# Binder variants against a UspA-like protein

The target was the universal stress protein UspA-like protein of Slackia heliotrinireducens, possibly a single domain of it.

Target sequence: MIYNHILVPYDGSDLSQKALFTALDYINMYDPKITVLNVEESDTSKYMFLQAAQASGFGQDPMRTFEEGEVSEELIKDIEQTFGPIDGRFNVVQMTGKPDQVICEYVDSHNVDLIIMGCRGLGAVRAAFGSVSTAVLRGANCPIFIIK

Starting minibinder: DDEEVIEGEQVIIRDENGKILVESKDDATLIIKGDILRVIYTDKNGEEKEFELDFSDDKPFSILAHNLKKN

A model of the two together, with the target as the first chain:
């Protein structure tokens, strides 16, 4: 298989770091575009407050909005601490929303042809297949390379 | 004893050195129960096989899975 666009969901966990290392190993074989995607959930509660507004406030699902925000300096520092200067090896994208939904929709809208991700994320108690990776396995329209 | 069952995946599983442990010819069934992933598949010779991974240990592996029904 030839991979042109690899998506790496990244939350700073050990397995997400291993997934990015694995994607970087593919550069010499396939010369792919690599996108590191961080998904934050923090802004969804903010929209819930705004739902109390009258007629102007509701008719939209507050959880359907997927916003591409500016990449936080904290995320960049976390990545560079482990991987060194990015130097154009990959793009970093930070979005807000439900991780599994954002990942699957990103795949469809950006022609991702491989996801490389850990089987579990930050805060996972050992060994469990994470709910995000299970949902991505079920919903994604491209191959998934799961790292244990 | 709840299970997650995912069908319609074409599956390749490799060890840490890239050696193929599983390569399905057709759609495979993935069953996730607790710390266990079980893969039921037909190999390239048409033989039905099962493969099992235990996530409770630290042995590395990789799974390449692709849902053919969605693309």
């Amino acid at each position: 298989m030839i991979y042109n666009h690899i998506l790496v969901p990244y939350d700073g966990s050990d397995l997400s770091q291993k997934a990015l290392f694995t994607a970087l190993d593919y550069i010499n074989m396939y010369d792919p575009k690599i996108t590191v995607l961080n998904v934050e959930e923090s802004d969804t509660s903010k929209y819930m407050f705004l739902q109390a507004a009258q007629a102007s406030g509701f008719g939209q699902d507050p959880m359907r909005t997927f916003e591409e925000g500016e990449v936080s300096e904290e995320l960049i520092k976390d990545i560079e601490q482990t991987f060194g200067p990015i130097d154009g090896r990959f793009n970093v994208v930070q979005m807000t929303g439900k991780p599994d939904q954002v990942i699957c929709e990103y795949v469809d809208s950006h022609n991702v042809d491989l996801i490389i991700m850990g089987c579990r994320g930050l805060g996972a108690v050992r060994a469990a297949f994470g709910s995000v990776s299970t949902a991505v396995l079920r919903g994604a329209n491209c191959p998934i390379f799961i790292i244990k | 004893d709840d299970e997650e069952v995912i069908e319609g995946e074409q599956v390749i599983i490799r060890d840490e050195n890239g050696k193929i442990l599983v390569e399905s010819k057709d759609d495979a069934t993935l069953i996730i129960k607790g710390d266990i992933l079980r893969v039921i598949y037909t190999d390239k010779n048409g033989e039905e096989k099962e493969f099992e991974l235990d996530f409770s240990d630290d042995k590395p592996f990789s799974i390449l899975a692709h849902n053919l029904k969605k693309n």

All structures and binding effects here came from computation, not from measurement.

## G8K, K59E, H66K

Binder G8 had no stable contact, K59 hydrogen-bonded through its backbone to target K148, and H66 lay against target C142 and P143. The variant scored level with the starting design, which remained the incumbent. K8 gained packing and a hydrogen bond with target L137, E59 kept its bond, and K66 met target M1 and P143. Binder L64 lost target P143, perhaps offsetting the gains.

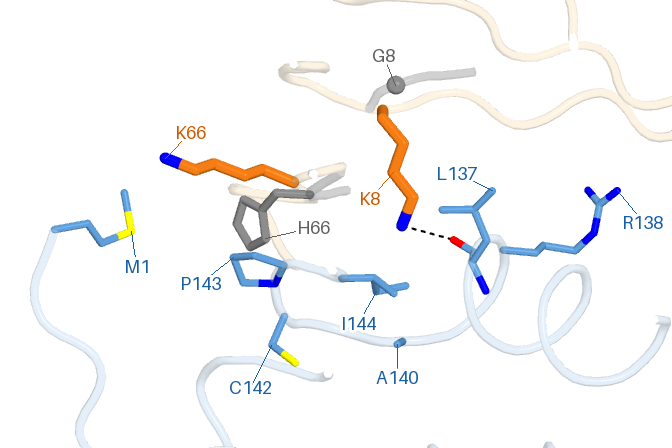
H66K and G8K near target M1, L137 and P143, with old side chains gray, new ones orange and target residues blue. The close-ups each come from a single predicted structure, whose polar contacts are dashed; some don't hold up in repeat predictions, and the text doesn't count them.

## F55L, L64K

Binder F55 rested on target F129 and K148, and L64 on target P143. The pair was computed to be unfavorable. No reliable pose emerged; a lost aromatic ring or a charge at a nonpolar contact could have been responsible.

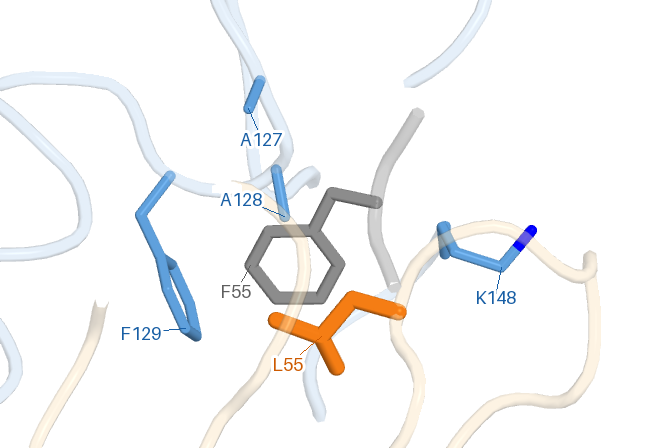
F55L beside target A128, F129 and K148.

## S56E, L64K

Binder S56 lacked a lasting contact, while L64 touched target P143. This variant scored far below the incumbent and could not be placed confidently. The recurrence of L64K cast suspicion on lysine there, without isolating it.

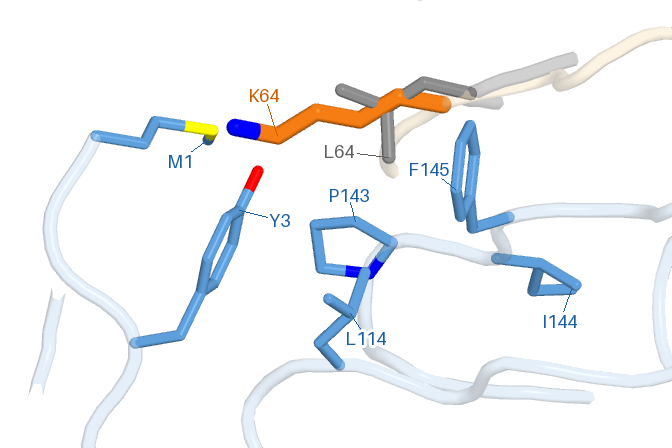
L64K overlaid on the earlier pose, near target L114, P143 and F145.

## F51L, K59E

Binder F51 made no regular contact, and the K59 backbone bonded to target K148. The predicted effect was positive, and the variant became the incumbent. L51 stayed off the target and E59 kept the bond. Binder I32 gained target T134 and D35 gained target A128, while D57 lost its backbone bond to target K148. Glutamate may have suited the nearby lysine, although the earlier variant containing K59E had only tied.

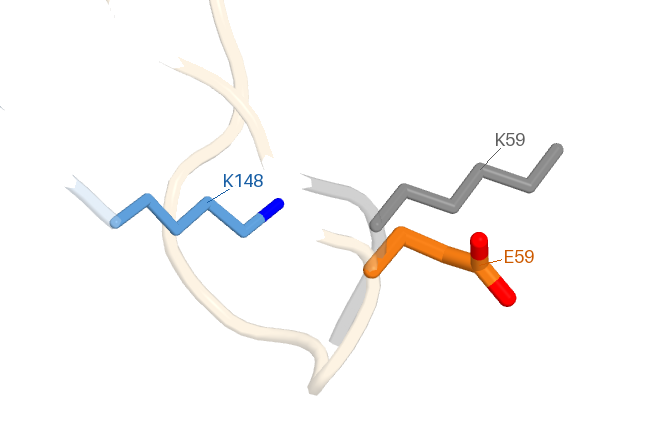
K59E beside target K148.

## S62T, H66K

Binder S62 sat against target F145, and H66 against target P143. These replacements were expected to reduce affinity sharply, and the pose became uncertain. H66K had been tolerated before, so threonine's branching may have fitted poorly at 62.

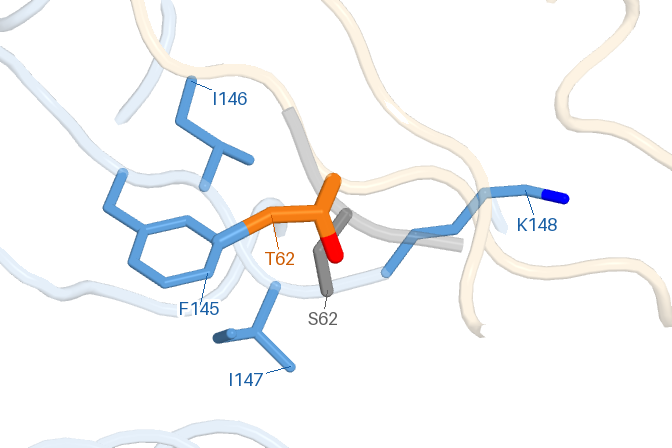
S62T near target F145 and I147.

## E9M, H66K

Binder E9 had no consistent contact, and H66 met target P143. The variant scored far above the incumbent and replaced it. M9 only grazed target L137, and K66 kept P143. Binder D57 regained its backbone bond to target K148 and N67 bonded to the target R138 backbone, while a few other contacts lapsed. Methionine plausibly suited the nonpolar L137 better than glutamate, but the contacts hardly explained so large a gain.

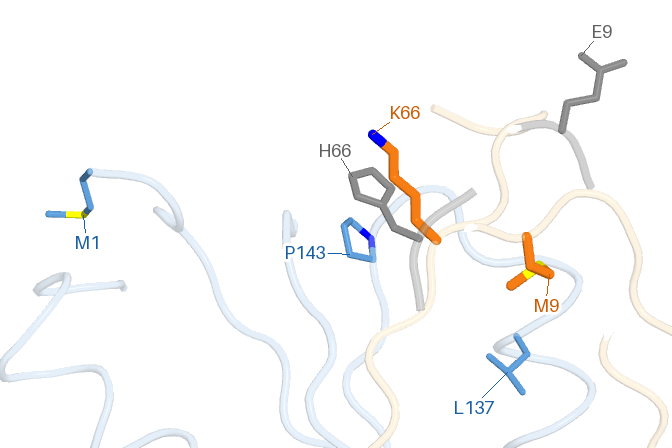
H66K and E9M with target M1, L137 and P143.

## I32V, E59D, K70M

Binder I32 packed against target F129 and T134, E59 bonded to target K148, and K70 lay on target G139 and N141. The combination was computed to be strongly unfavorable. V32 scarcely reached its partners, and D59 and M70 had no stable contacts, suggesting that several separate holds had loosened.

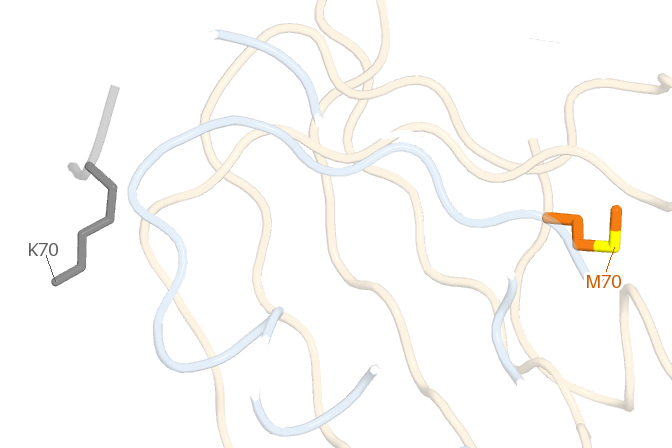
K70M with the old binder overlaid on the new pose, and no target residue close enough to draw.

## L30I, A65R

Binder L30 brushed target L137, and A65 shared a backbone hydrogen bond with target I144. The predicted effect was strongly negative, with no dependable pose. A long, charged arginine may have crowded the strand pairing.

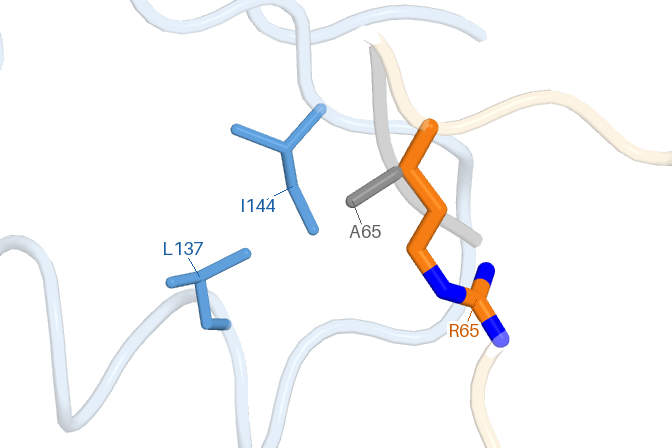
A65R overlaid on the earlier pose, near target L137 and I144.

## L37E, S62R

Binder L37 lightly touched target F129, and S62 rested on target F145. This pair scored far below the incumbent and gave no trustworthy pose. A carboxylate beside the hydrophobic F129 was a plausible cause.

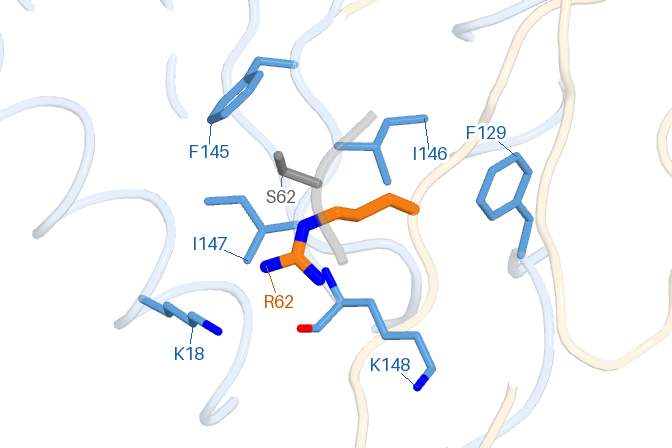
S62R overlaid on the earlier pose, near target F129, F145 and I147.

## I6Q, I63N, L64Y

Binder I6 contacted target L137 and R138, I63 touched target F129 and paired with the I146 backbone, and L64 met target F145. A large reduction in affinity was expected. The pose was unresolved, possibly because three aliphatic contacts had been exchanged for more polar groups.

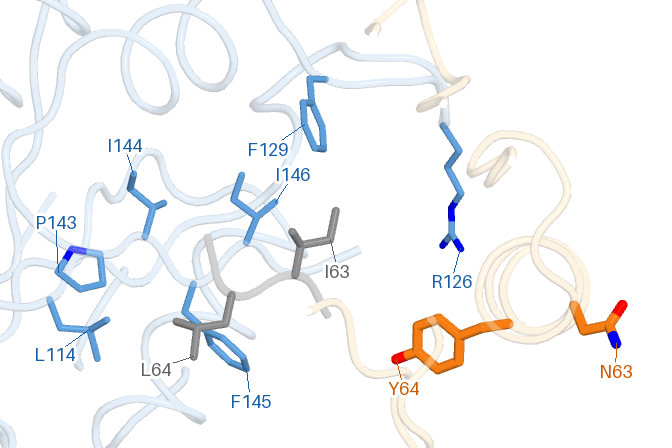
L64Y and I63N overlaid on the earlier pose, near target F129, F145 and I146.

## D35S, A65Y

Binder D35 skimmed target A127 and A128, and A65 paired with target I144. The variant was computed to be highly unfavorable. S35 brushed only A127. Y65 kept the pairing, packed against target M1 and P143, and hydrogen-bonded to target Y3. However, binder D57, N67 and K70 each lost a contact, so the ring may have displaced the binder.

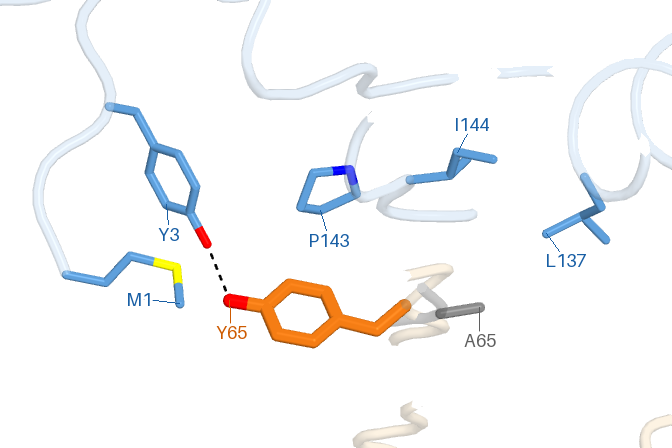
A65Y among target M1, Y3, P143 and I144.

## E4A, E59T

Binder E4 touched target T134 and formed a salt bridge with target R138; E59 bonded to target K148. The predicted effect was neutral, and the incumbent stayed. A4 made only glancing contact, while T59 preserved the backbone bond. Neither acidic side chain seemed essential.

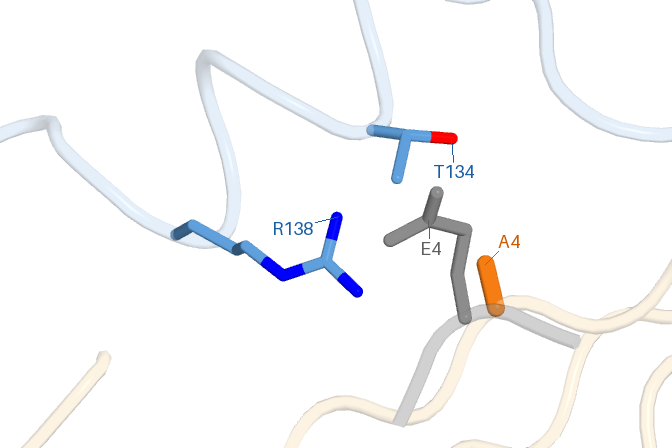
E4A beside target T134 and R138.

## F55Y, I63V

Binder F55 nestled among target C119, A128, F129 and K148, while I63 touched target F129 and paired with I146. The variant scored below the incumbent. Y55 traded A128 for I146, and V63 kept its pairing but lost F129. Binder F61 lost its backbone bond to target K148 as D54 gained one. Thinner packing around F129 may have been the cost.

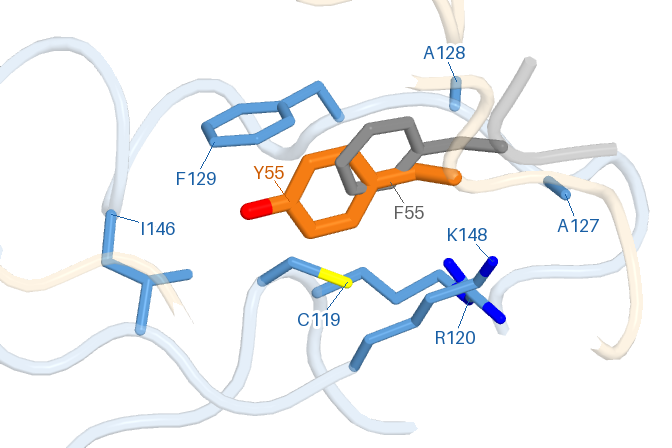
F55Y among target C119, A128, F129, I146 and K148.

## F55L, P60W

Binder F55 contacted target C119, A128, F129 and K148, and P60 grazed target K18 and K148. The predicted effect was heavily negative. L55 lost C119, and W60 made only faint contacts despite its size. Leucine probably underfilled the site, and removing proline may have loosened the loop.

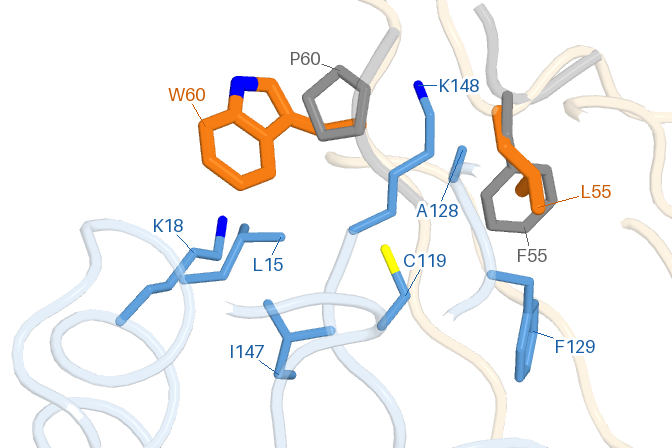
F55L and P60W near target K18, C119, F129 and K148.

## E4Y, I63Y

Binder E4 was salt-bridged to target R138, and I63 engaged target F129 and I146. These replacements were expected to reduce affinity greatly, and no convincing pose was found. Since position 4 had tolerated alanine, a bulky tyrosine within the paired strand at 63 seemed the likelier problem.

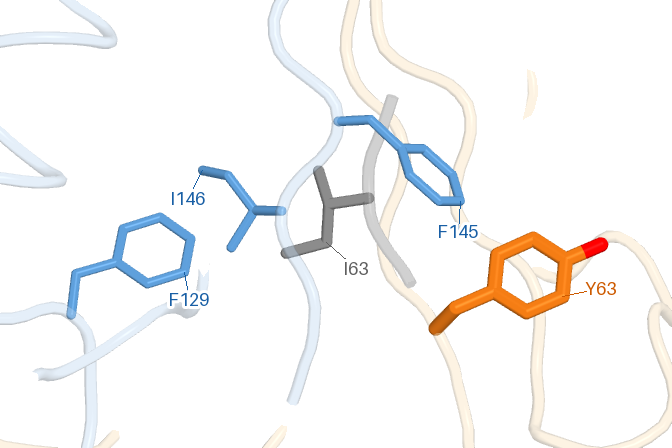
I63Y overlaid on the earlier pose, near target F129, F145 and I146.

## D57V, L64Q

Binder D57 held target K148 by a backbone bond and a salt bridge, and L64 lay on target F145. The variant scored far below the incumbent. V57 kept only the backbone bond, and Q64 still met F145. Binder G34, D35 and L37 gained contacts along target A127 to F129, apparently too little to offset the lost charge pair and the more polar residue at 64.

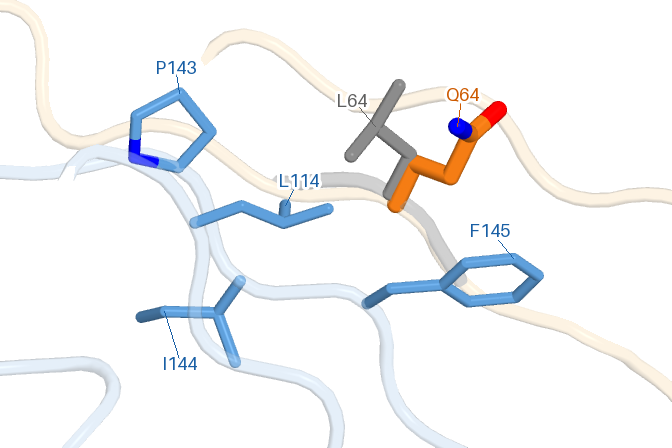
L64Q near target L114, P143 and F145.

## D1S, F61I, S62R

Binder D1 had no persistent contact, F61 packed and backbone-paired with target K148, and S62 touched target F145. The combination was expected to enhance affinity and became the incumbent. S1 remained free, I61 kept both interactions, and R62 spanned target F145 and I147. Binder G34 bonded to target A128, and L37 settled against target F129. Arginine's long aliphatic stem may have helped, and its tolerance here pointed to L37E in the earlier loss.

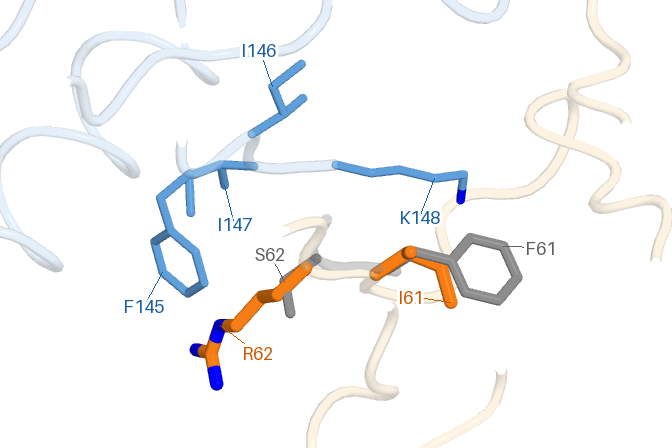
F61I and S62R along target F145 to K148.

## F55W, A65G

Binder F55 sat among target C119, A128, F129 and K148, and A65 paired with target I144. The pair was computed to be very unfavorable. W55 exchanged A128 for I146, G65 kept the pairing, and binder I63 lost target F129. The larger ring may have disturbed packing, while glycine may have made the strand too flexible.

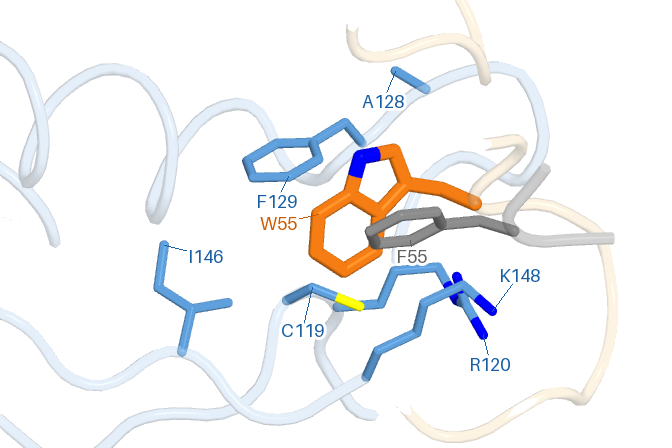
F55W among target C119, A128, F129, I146 and K148.

## What the predictions favor

The best design carried D1S, E9M, F51L, K59E, F61I, S62R and H66K. It scored far above the start, with a confidently modelled interface.

Final sequence: SDEEVIEGMQVIIRDENGKILVESKDDATLIIKGDILRVIYTDKNGEEKELELDFSDDEPIRILAKNLKKN

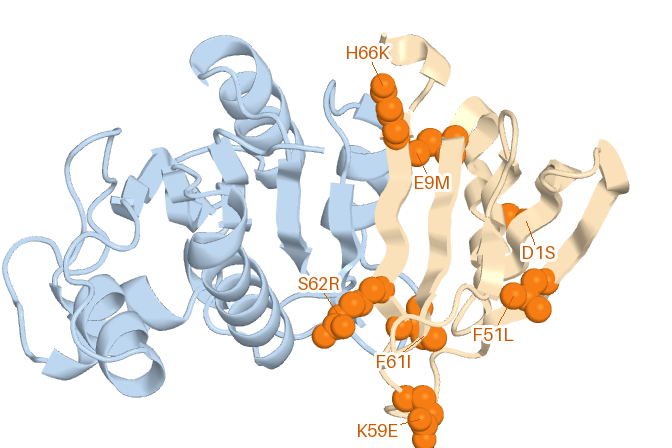
The final complex, with the target pale blue, the binder pale orange and side chains differing from the start as orange spheres.

The predictions favored a binder strand pairing through positions 61, 63 and 65 with target K148, I146 and I144. Around target F129 they favored hydrophobic binder residues of closely matched size: I32, L37, F55 and I63. Target F145 suited leucine at 64 and accepted arginine at 62, while target K148 was best served with aspartate at 57. Binder I6 covered target L137 and R138, and K70 rested on target G139 and N141. The binder's E4 salt bridge appeared dispensable, and position 59 accepted several side chains that kept its backbone bond.

Every variant that altered F55, I63, L64 or A65 scored lower, though each contained other replacements, so individual effects remained inferences. On that evidence, the predictions argued against resizing F55 or I63, placing polar groups at 37 or 64, and putting either bulk or glycine at 65.